The target was a TIGR02391 family protein.

Target sequence: MLPKALLHPVIVEKALVSFTRGEYDTAVFQAFKQVEIAVREAGGYSDKDFGMPLARKAFDPKKGPLSDMDIPEGEREGLQSLVAGALGSYKNPHSHRSVTIEDPTDAVEMIMLASHILRIVDSRLSKDVGTSPASTI

Starting nanobody (VHH), numbered sequentially along the chain: QLQLQESGPGLVKPSETLSLTCTVSGGSGSIYRGGWGWIRQPPGKGLEWIGHIYGSGYTYYEPSLENRVTISVDTSKNQFSLKLSSVTAADTAVYYCARFLFSGEVDHRGQGTLVTVSS

Backbone model:
Amino acid sequence: MLPKALLHPVIVEKALVSFTRGEYDTAVFQAFKQVEIAVREAGGYSDKDFGMPLARKAFDPKKGPLSDMDIPEGEREGLQSLVAGALGSYKNPHSHRSVTIEDPTDAVEMIMLASHILRIVDSRLSKDVGTSPASTI
Amino acid sequence: QLQLQESGPGLVKPSETLSLTCTVSGGSGSIYRGGWGWIRQPPGKGLEWIGHIYGSGYTYYEPSLENRVTISVDTSKNQFSLKLSSVTAADTAVYYCARFLFSGEVDHRGQGTLVTVSS
Repeated sequence: MLPKALLHPVIVEKALVSFTRGEYDTAVFQAFKQVEIAVREAGGYSDKDFGMPLARKAFDPKKGPLSDMDIPEGEREGLQSLVAGALGSYKNPHSHRSVTIEDPTDAVEMIMLASHILRIVDSRLSKDVGTSPASTI
Repeated sequence: QLQLQESGPGLVKPSETLSLTCTVSGGSGSIYRGGWGWIRQPPGKGLEWIGHIYGSGYTYYEPSLENRVTISVDTSKNQFSLKLSSVTAADTAVYYCARFLFSGEVDHRGQGTLVTVSS
């Protein structure tokens, strides 16, 4: 069961339908597509920027617009690697393997990771302009 | 500190186009980053989302307004705008420009500007 109440709203909007249809590889792909879009938009990049290189420059520990300079560099490097690895592993449906995602538990875990990264992106967007967490309309 | 300021006419005649501009200043101040858009509050009612745009040009509109609304961005001026066509008295509201997170939350908004639709 996908914990809808815990998910980032974009994930609910873009991935939930595929998940409820049992289209788990599609649901995971859509979730990480939204991560990539959010990283691109929050970082101020263009459609020319995608995949692992996008994540690496957006979260670059020294100058990345989504890197939090208030935390230690090793942790910033860790987050850069996490986001880049997530996009490299889960956004590309044409991986070197022909295996589809058949276990709904695997899909839930991957979608929860995408949701978590989206919340990080939102927090970095808020921190960039010096704001507290916002209210929802 | 990021600041958003609405500007535009406070009175618009029925059937004409409501046009507002939001100027973004302070803090990092860049409208290339994040979502930027509009909410409104009709008299005696709650806040209503109108729409927002990202720096890339992607836009999202309230479905009931989609045919009448245009939100655009001018990155060279750090401004974004609202055009709402064919207005009626139902469009009388306080209009706020706002910065949107991907969750749909607003983390900044302007002080608001009253727009009255009246002959």

All structures and effects on binding were computed rather than measured, with each outcome judged from how a predicted interface was rated.

## Round 1: R99Y

The swap R99Y in CDR3 was predicted to weaken binding sharply. R99 had hydrogen-bonded to the backbone of target L125 and rested against L125 and V129. With tyrosine, the nanobody could not be placed reliably on the target. A rigid ring probably could not reproduce the reach and hydrogen bonding of arginine. The starting sequence remained the working design.

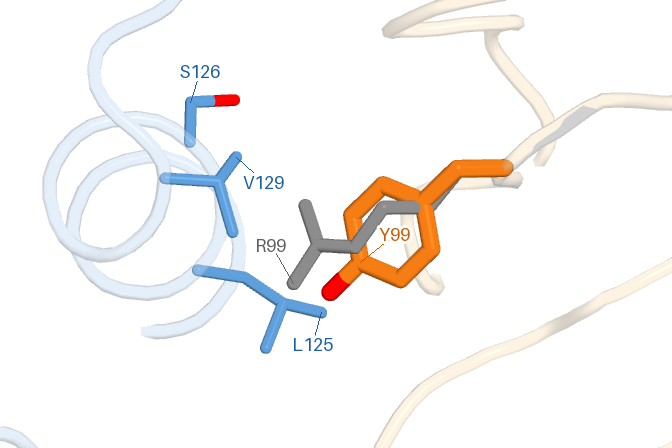
R99Y laid onto the earlier pose near target L125, S126 and V129, with the old side chain in gray, the new one in orange and target residues in blue. Each close-up shows one of several predicted models, with close polar atoms joined by dashes; the text goes by what most predictions agree on, which may be fewer bonds.

## Round 2: D107S

D107S, also in CDR3, was predicted to strengthen binding greatly and was carried forward. The aspartate had hydrogen-bonded to target S126, whereas serine simply sat against it, and the pose shifted. Binder L2 moved from target V129 to D128, and binder S28 added a backbone hydrogen bond to D128. Binder R33 traded its salt bridge with D128 for a hydrogen bond to the V129 backbone, while binder R99 stopped packing against target L125. A smaller, neutral residue may have let the binder settle better beside this acidic loop.

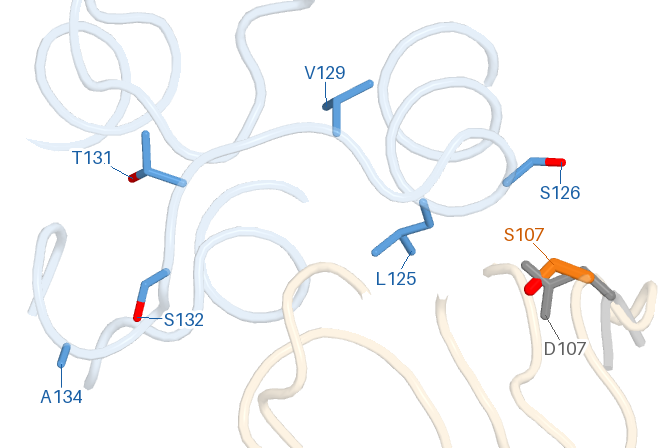
D107S with target L125, S126, V129 and T131.

## Round 3: Y32S

In CDR1, Y32S was predicted to strengthen binding, and it joined the working design. Tyrosine and serine alike only grazed target E41 and G44, so the contacts did not explain the gain.

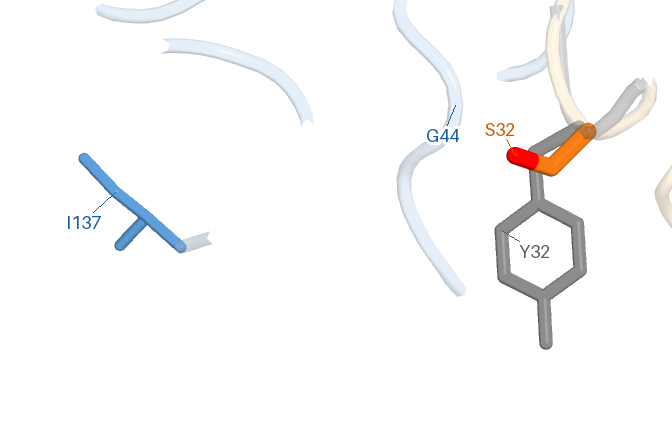
Y32S with target G44 and I137.

## Round 4: F102L

The CDR3 swap F102L was predicted to weaken binding considerably and was dropped. F102 had lain across the target's helical residues A38, E41, V121, D122 and L125. Leucine kept the backbone hydrogen bond to D122 and still touched A38, V121 and D122, but lost E41 and L125. Being hydrophobic was apparently not enough, and this patch seemed to need the breadth of the aromatic ring.

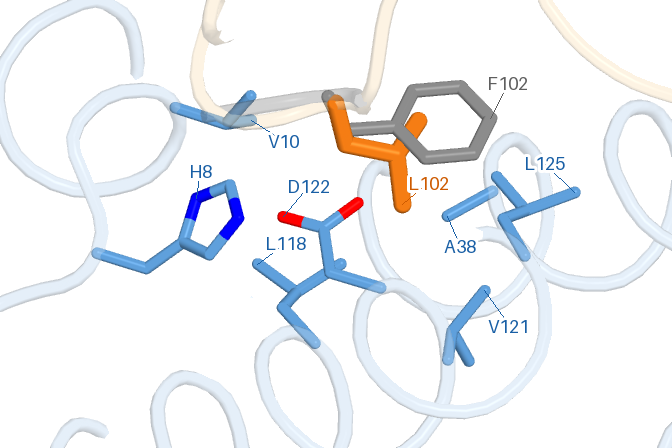
F102L among target residues including A38, V121, D122 and L125.

## Round 5: S56Y

With S56Y in CDR2, binding was predicted to weaken greatly, so serine stayed. S56 had hydrogen-bonded to target E41 through both its backbone and its hydroxyl. The variant gave no trustworthy pose from which to read new contacts. Tyrosine also has a hydroxyl, but holds it much farther out, on a ring that may have been too bulky so close to E41.

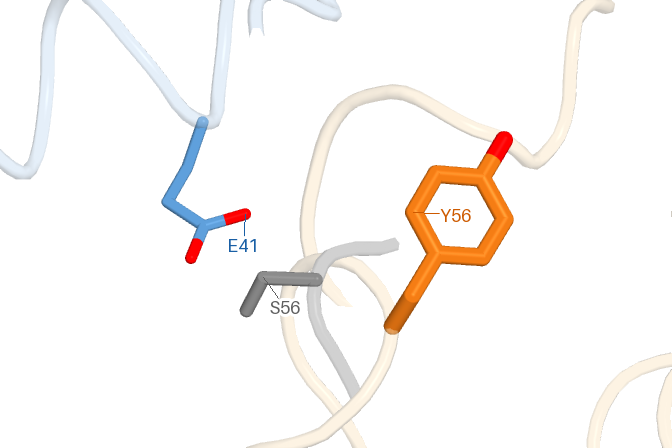
S56Y laid onto the earlier design's pose beside target E41.

## Round 6: L101Y

L101Y in CDR3 was predicted to weaken binding severely and was not kept. Leucine had nestled against target D122, L125 and S126, along one side of a helix. The tyrosine variant's placement was uncertain, leaving only the inference that a longer, more polar side chain fitted that surface poorly.

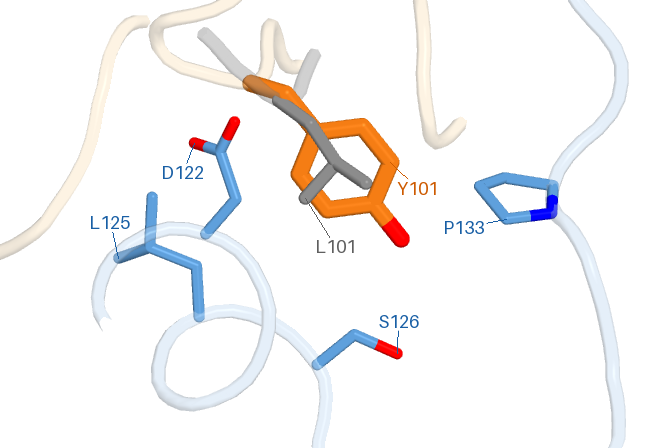
L101Y with target D122, L125, S126 and P133.

## Round 7: Y58N

Binding was predicted to strengthen with the CDR2 swap Y58N, which entered the working design. Tyrosine had made only glancing contact with target E41, whereas asparagine hydrogen-bonded to it. Elsewhere, the backbone of binder S103 gained a hydrogen bond to target H8. The short amide probably put a donor where the glutamate could use it, alongside binder S56.

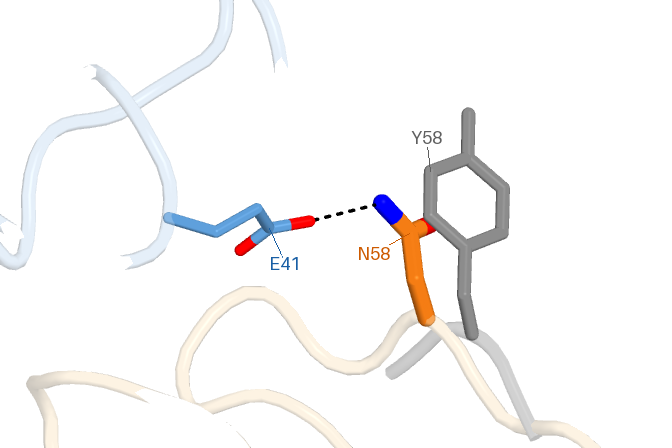
Y58N beside target E41.

## Round 8: S28D

S28D in CDR1 was predicted to weaken binding, and the working design kept serine. S28 had hydrogen-bonded to target D128 through backbone and side chain, while aspartate put a negative charge next to that carboxylate. Binder R33 regained its D128 salt bridge and binder R99 packed against D128, but R33 lost the target V129 backbone and binder L101 lost target S126. Repulsion between the acids was the likely cause.

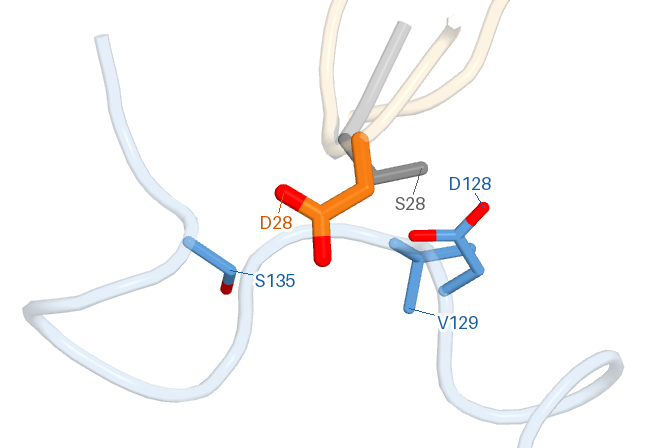
S28D with target D128, V129 and S135.

## Round 9: S32G

The swap S32G was predicted to leave binding essentially unchanged, so S32 was retained. Like serine, glycine merely brushed target E41 and G44. The serine side chain therefore seemed to add little, and the earlier gain at this CDR1 position may have come from removing tyrosine.

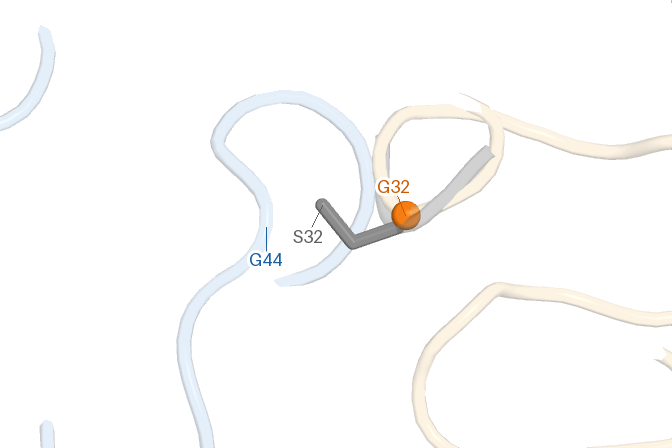
S32G near target G44.

## Round 10: R33H

R33H, in CDR1, was predicted to weaken binding and was set aside. Arginine had hydrogen-bonded to the backbones of target A42, P65 and V129 while lying against A42, G43 and P65. Histidine kept the bond to A42 and the packing with G43 and P65, and binder R99 gained packing against target L125. The shorter side chain seemed unable to bridge these separate stretches of target backbone.

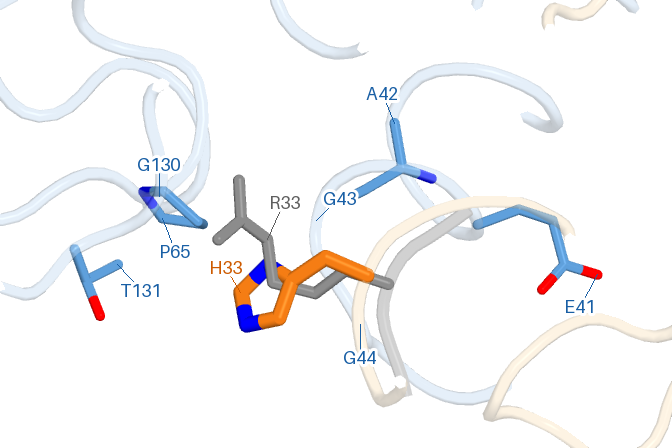
R33H with target residues including A42, G43 and P65.

## Round 11: G34K

At the next CDR1 position, G34K was predicted to weaken binding drastically, and glycine stayed. G34 had formed a backbone-to-backbone hydrogen bond with target E41. No dependable pose emerged for the lysine variant. Although a positive charge might look attractive near a glutamate, the close approach of the main chains probably left no room for a long side chain.

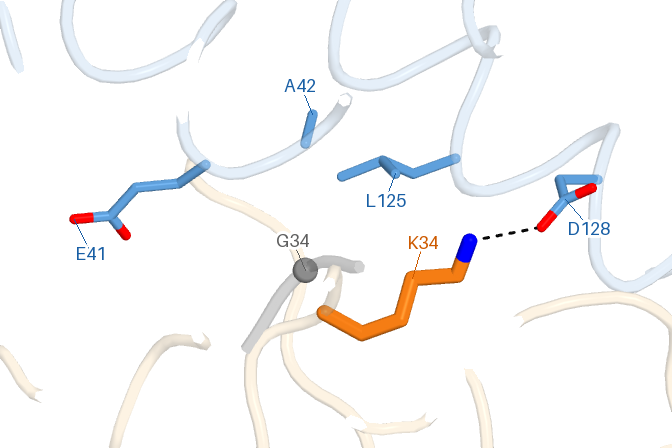
G34K with target E41, A42, L125 and D128.

## Round 12: H108Q

H108Q in CDR3 was predicted to weaken binding substantially and was discarded. Histidine had leaned on target S126, but glutamine found no lasting contact. Binder L101 also lost S126, binder S28 lost its backbone hydrogen bond to target D128, and binder R33 switched from the target V129 backbone to a salt bridge with D128. The histidine ring may have braced this whole side of the interface.

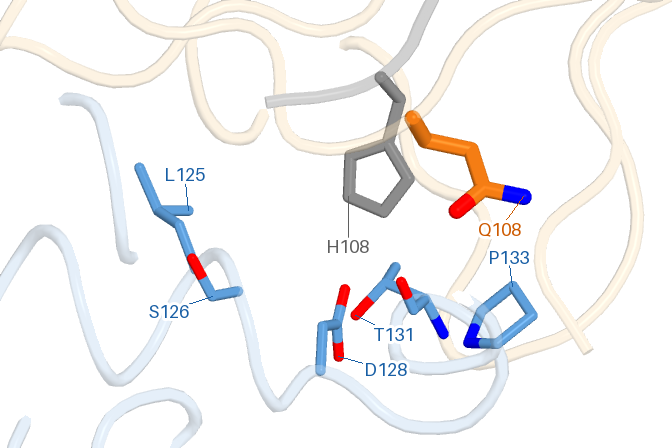
H108Q with target L125, S126, D128, T131 and P133.

## Round 13: S107D

S107D, which restored the starting residue, was predicted to weaken binding greatly, so S107 remained. Serine had sat against target S126, whereas aspartate only skimmed L125, S126 and the following loop. The pose shifted, bringing back binder L2's contact with target V129 and binder R33's salt bridge with target D128. The S28 backbone bond to D128, the R33 bond to V129 and a salt bridge from binder R99 to D128 were lost. This largely mirrored round 2 and suggested that position 107 influenced how the entire binder sat.

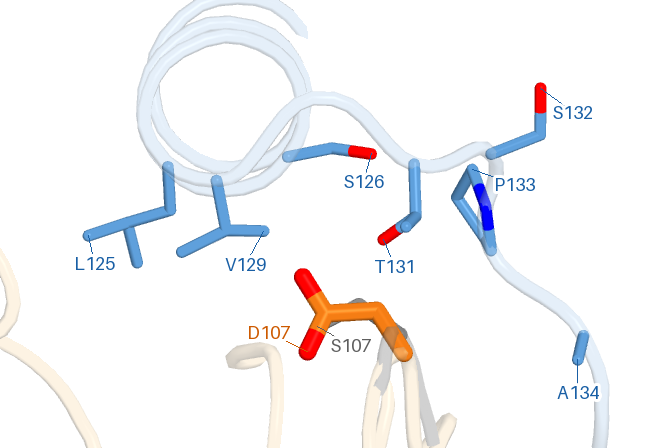
S107D with target L125, S126, V129 and T131 through A134.

## Round 14: R99S

With R99S, binding was predicted to weaken, and arginine was kept. R99 had linked the target L125 backbone and D128 through a hydrogen bond and a salt bridge, while serine made no consistent contact. Packing was also lost between binder R33 and target A42, binder F102 and target D122, and binder S107 and target S126. Together with R99Y, this pointed to a need for arginine's length and charged, hydrogen-bonding tip.

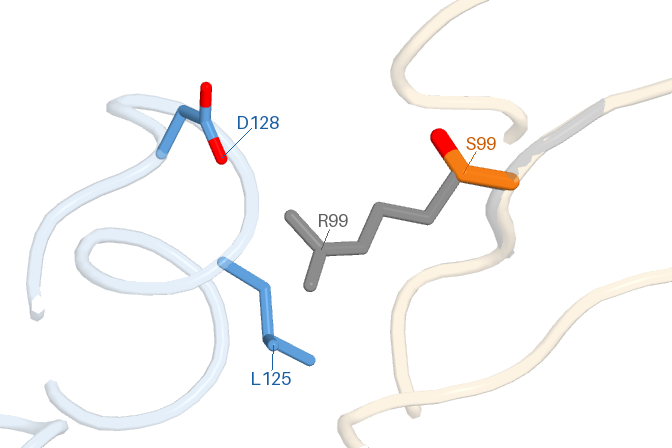
R99S with target L125 and D128.

## Round 15: Y54F

The CDR2 swap Y54F was predicted to weaken binding and was not adopted. Both rings lay against target E41. Binder S56 gained packing with E41, while binder S103 lost its backbone hydrogen bond to target H8. The tyrosine hydroxyl appeared to matter, though the contacts at position 54 did not show why.

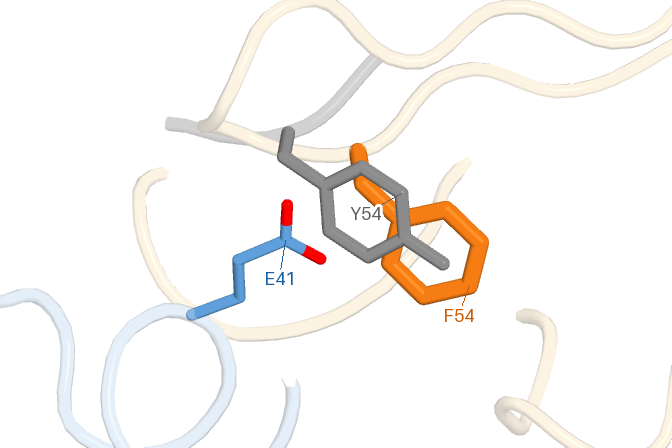
Y54F beside target E41.

## Final design and what the predictions favored

The best design carried Y32S/Y58N/D107S. Together these swaps were predicted to strengthen binding greatly over the start, and the interface was modelled with confidence.

Final sequence: QLQLQESGPGLVKPSETLSLTCTVSGGSGSISRGGWGWIRQPPGKGLEWIGHIYGSGNTYYEPSLENRVTISVDTSKNQFSLKLSSVTAADTAVYYCARFLFSGEVSHRGQGTLVTVSS

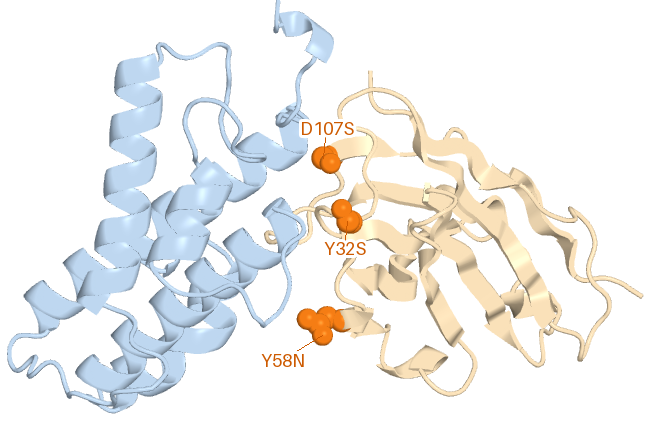
The whole final complex, with the target in pale blue, the binder in pale orange and the Y32S/Y58N/D107S side chains as orange spheres.

Against the target's helices, the predictions favored a closely fitted CDR3: a broad aromatic ring at F102, an aliphatic side chain at L101, and H108 and a small, neutral S107 against target S126. The backbones of binder F102 and S103 added hydrogen bonds to target D122. Around target E41, they favored short hydrogen-bond donors at binder S56 and N58, tyrosine at 54 and glycine at 34. Long arginines at binder 33 and 99 reached the target's backbone, while target D128 was best met by neutral S28 and positive R99. A salt bridge from R33 to D128 was no sign of improvement, since it recurred in lower-ranked variants. At binder position 32, serine or glycine sufficed.

The predictions argued against acidic residues at binder 28 and 107, against added bulk at 34, 56 and 101, and against tyrosine at 32, 58 and 99. They also disfavored shortening either arginine, and even the modest-looking swaps F102L, H108Q and Y54F.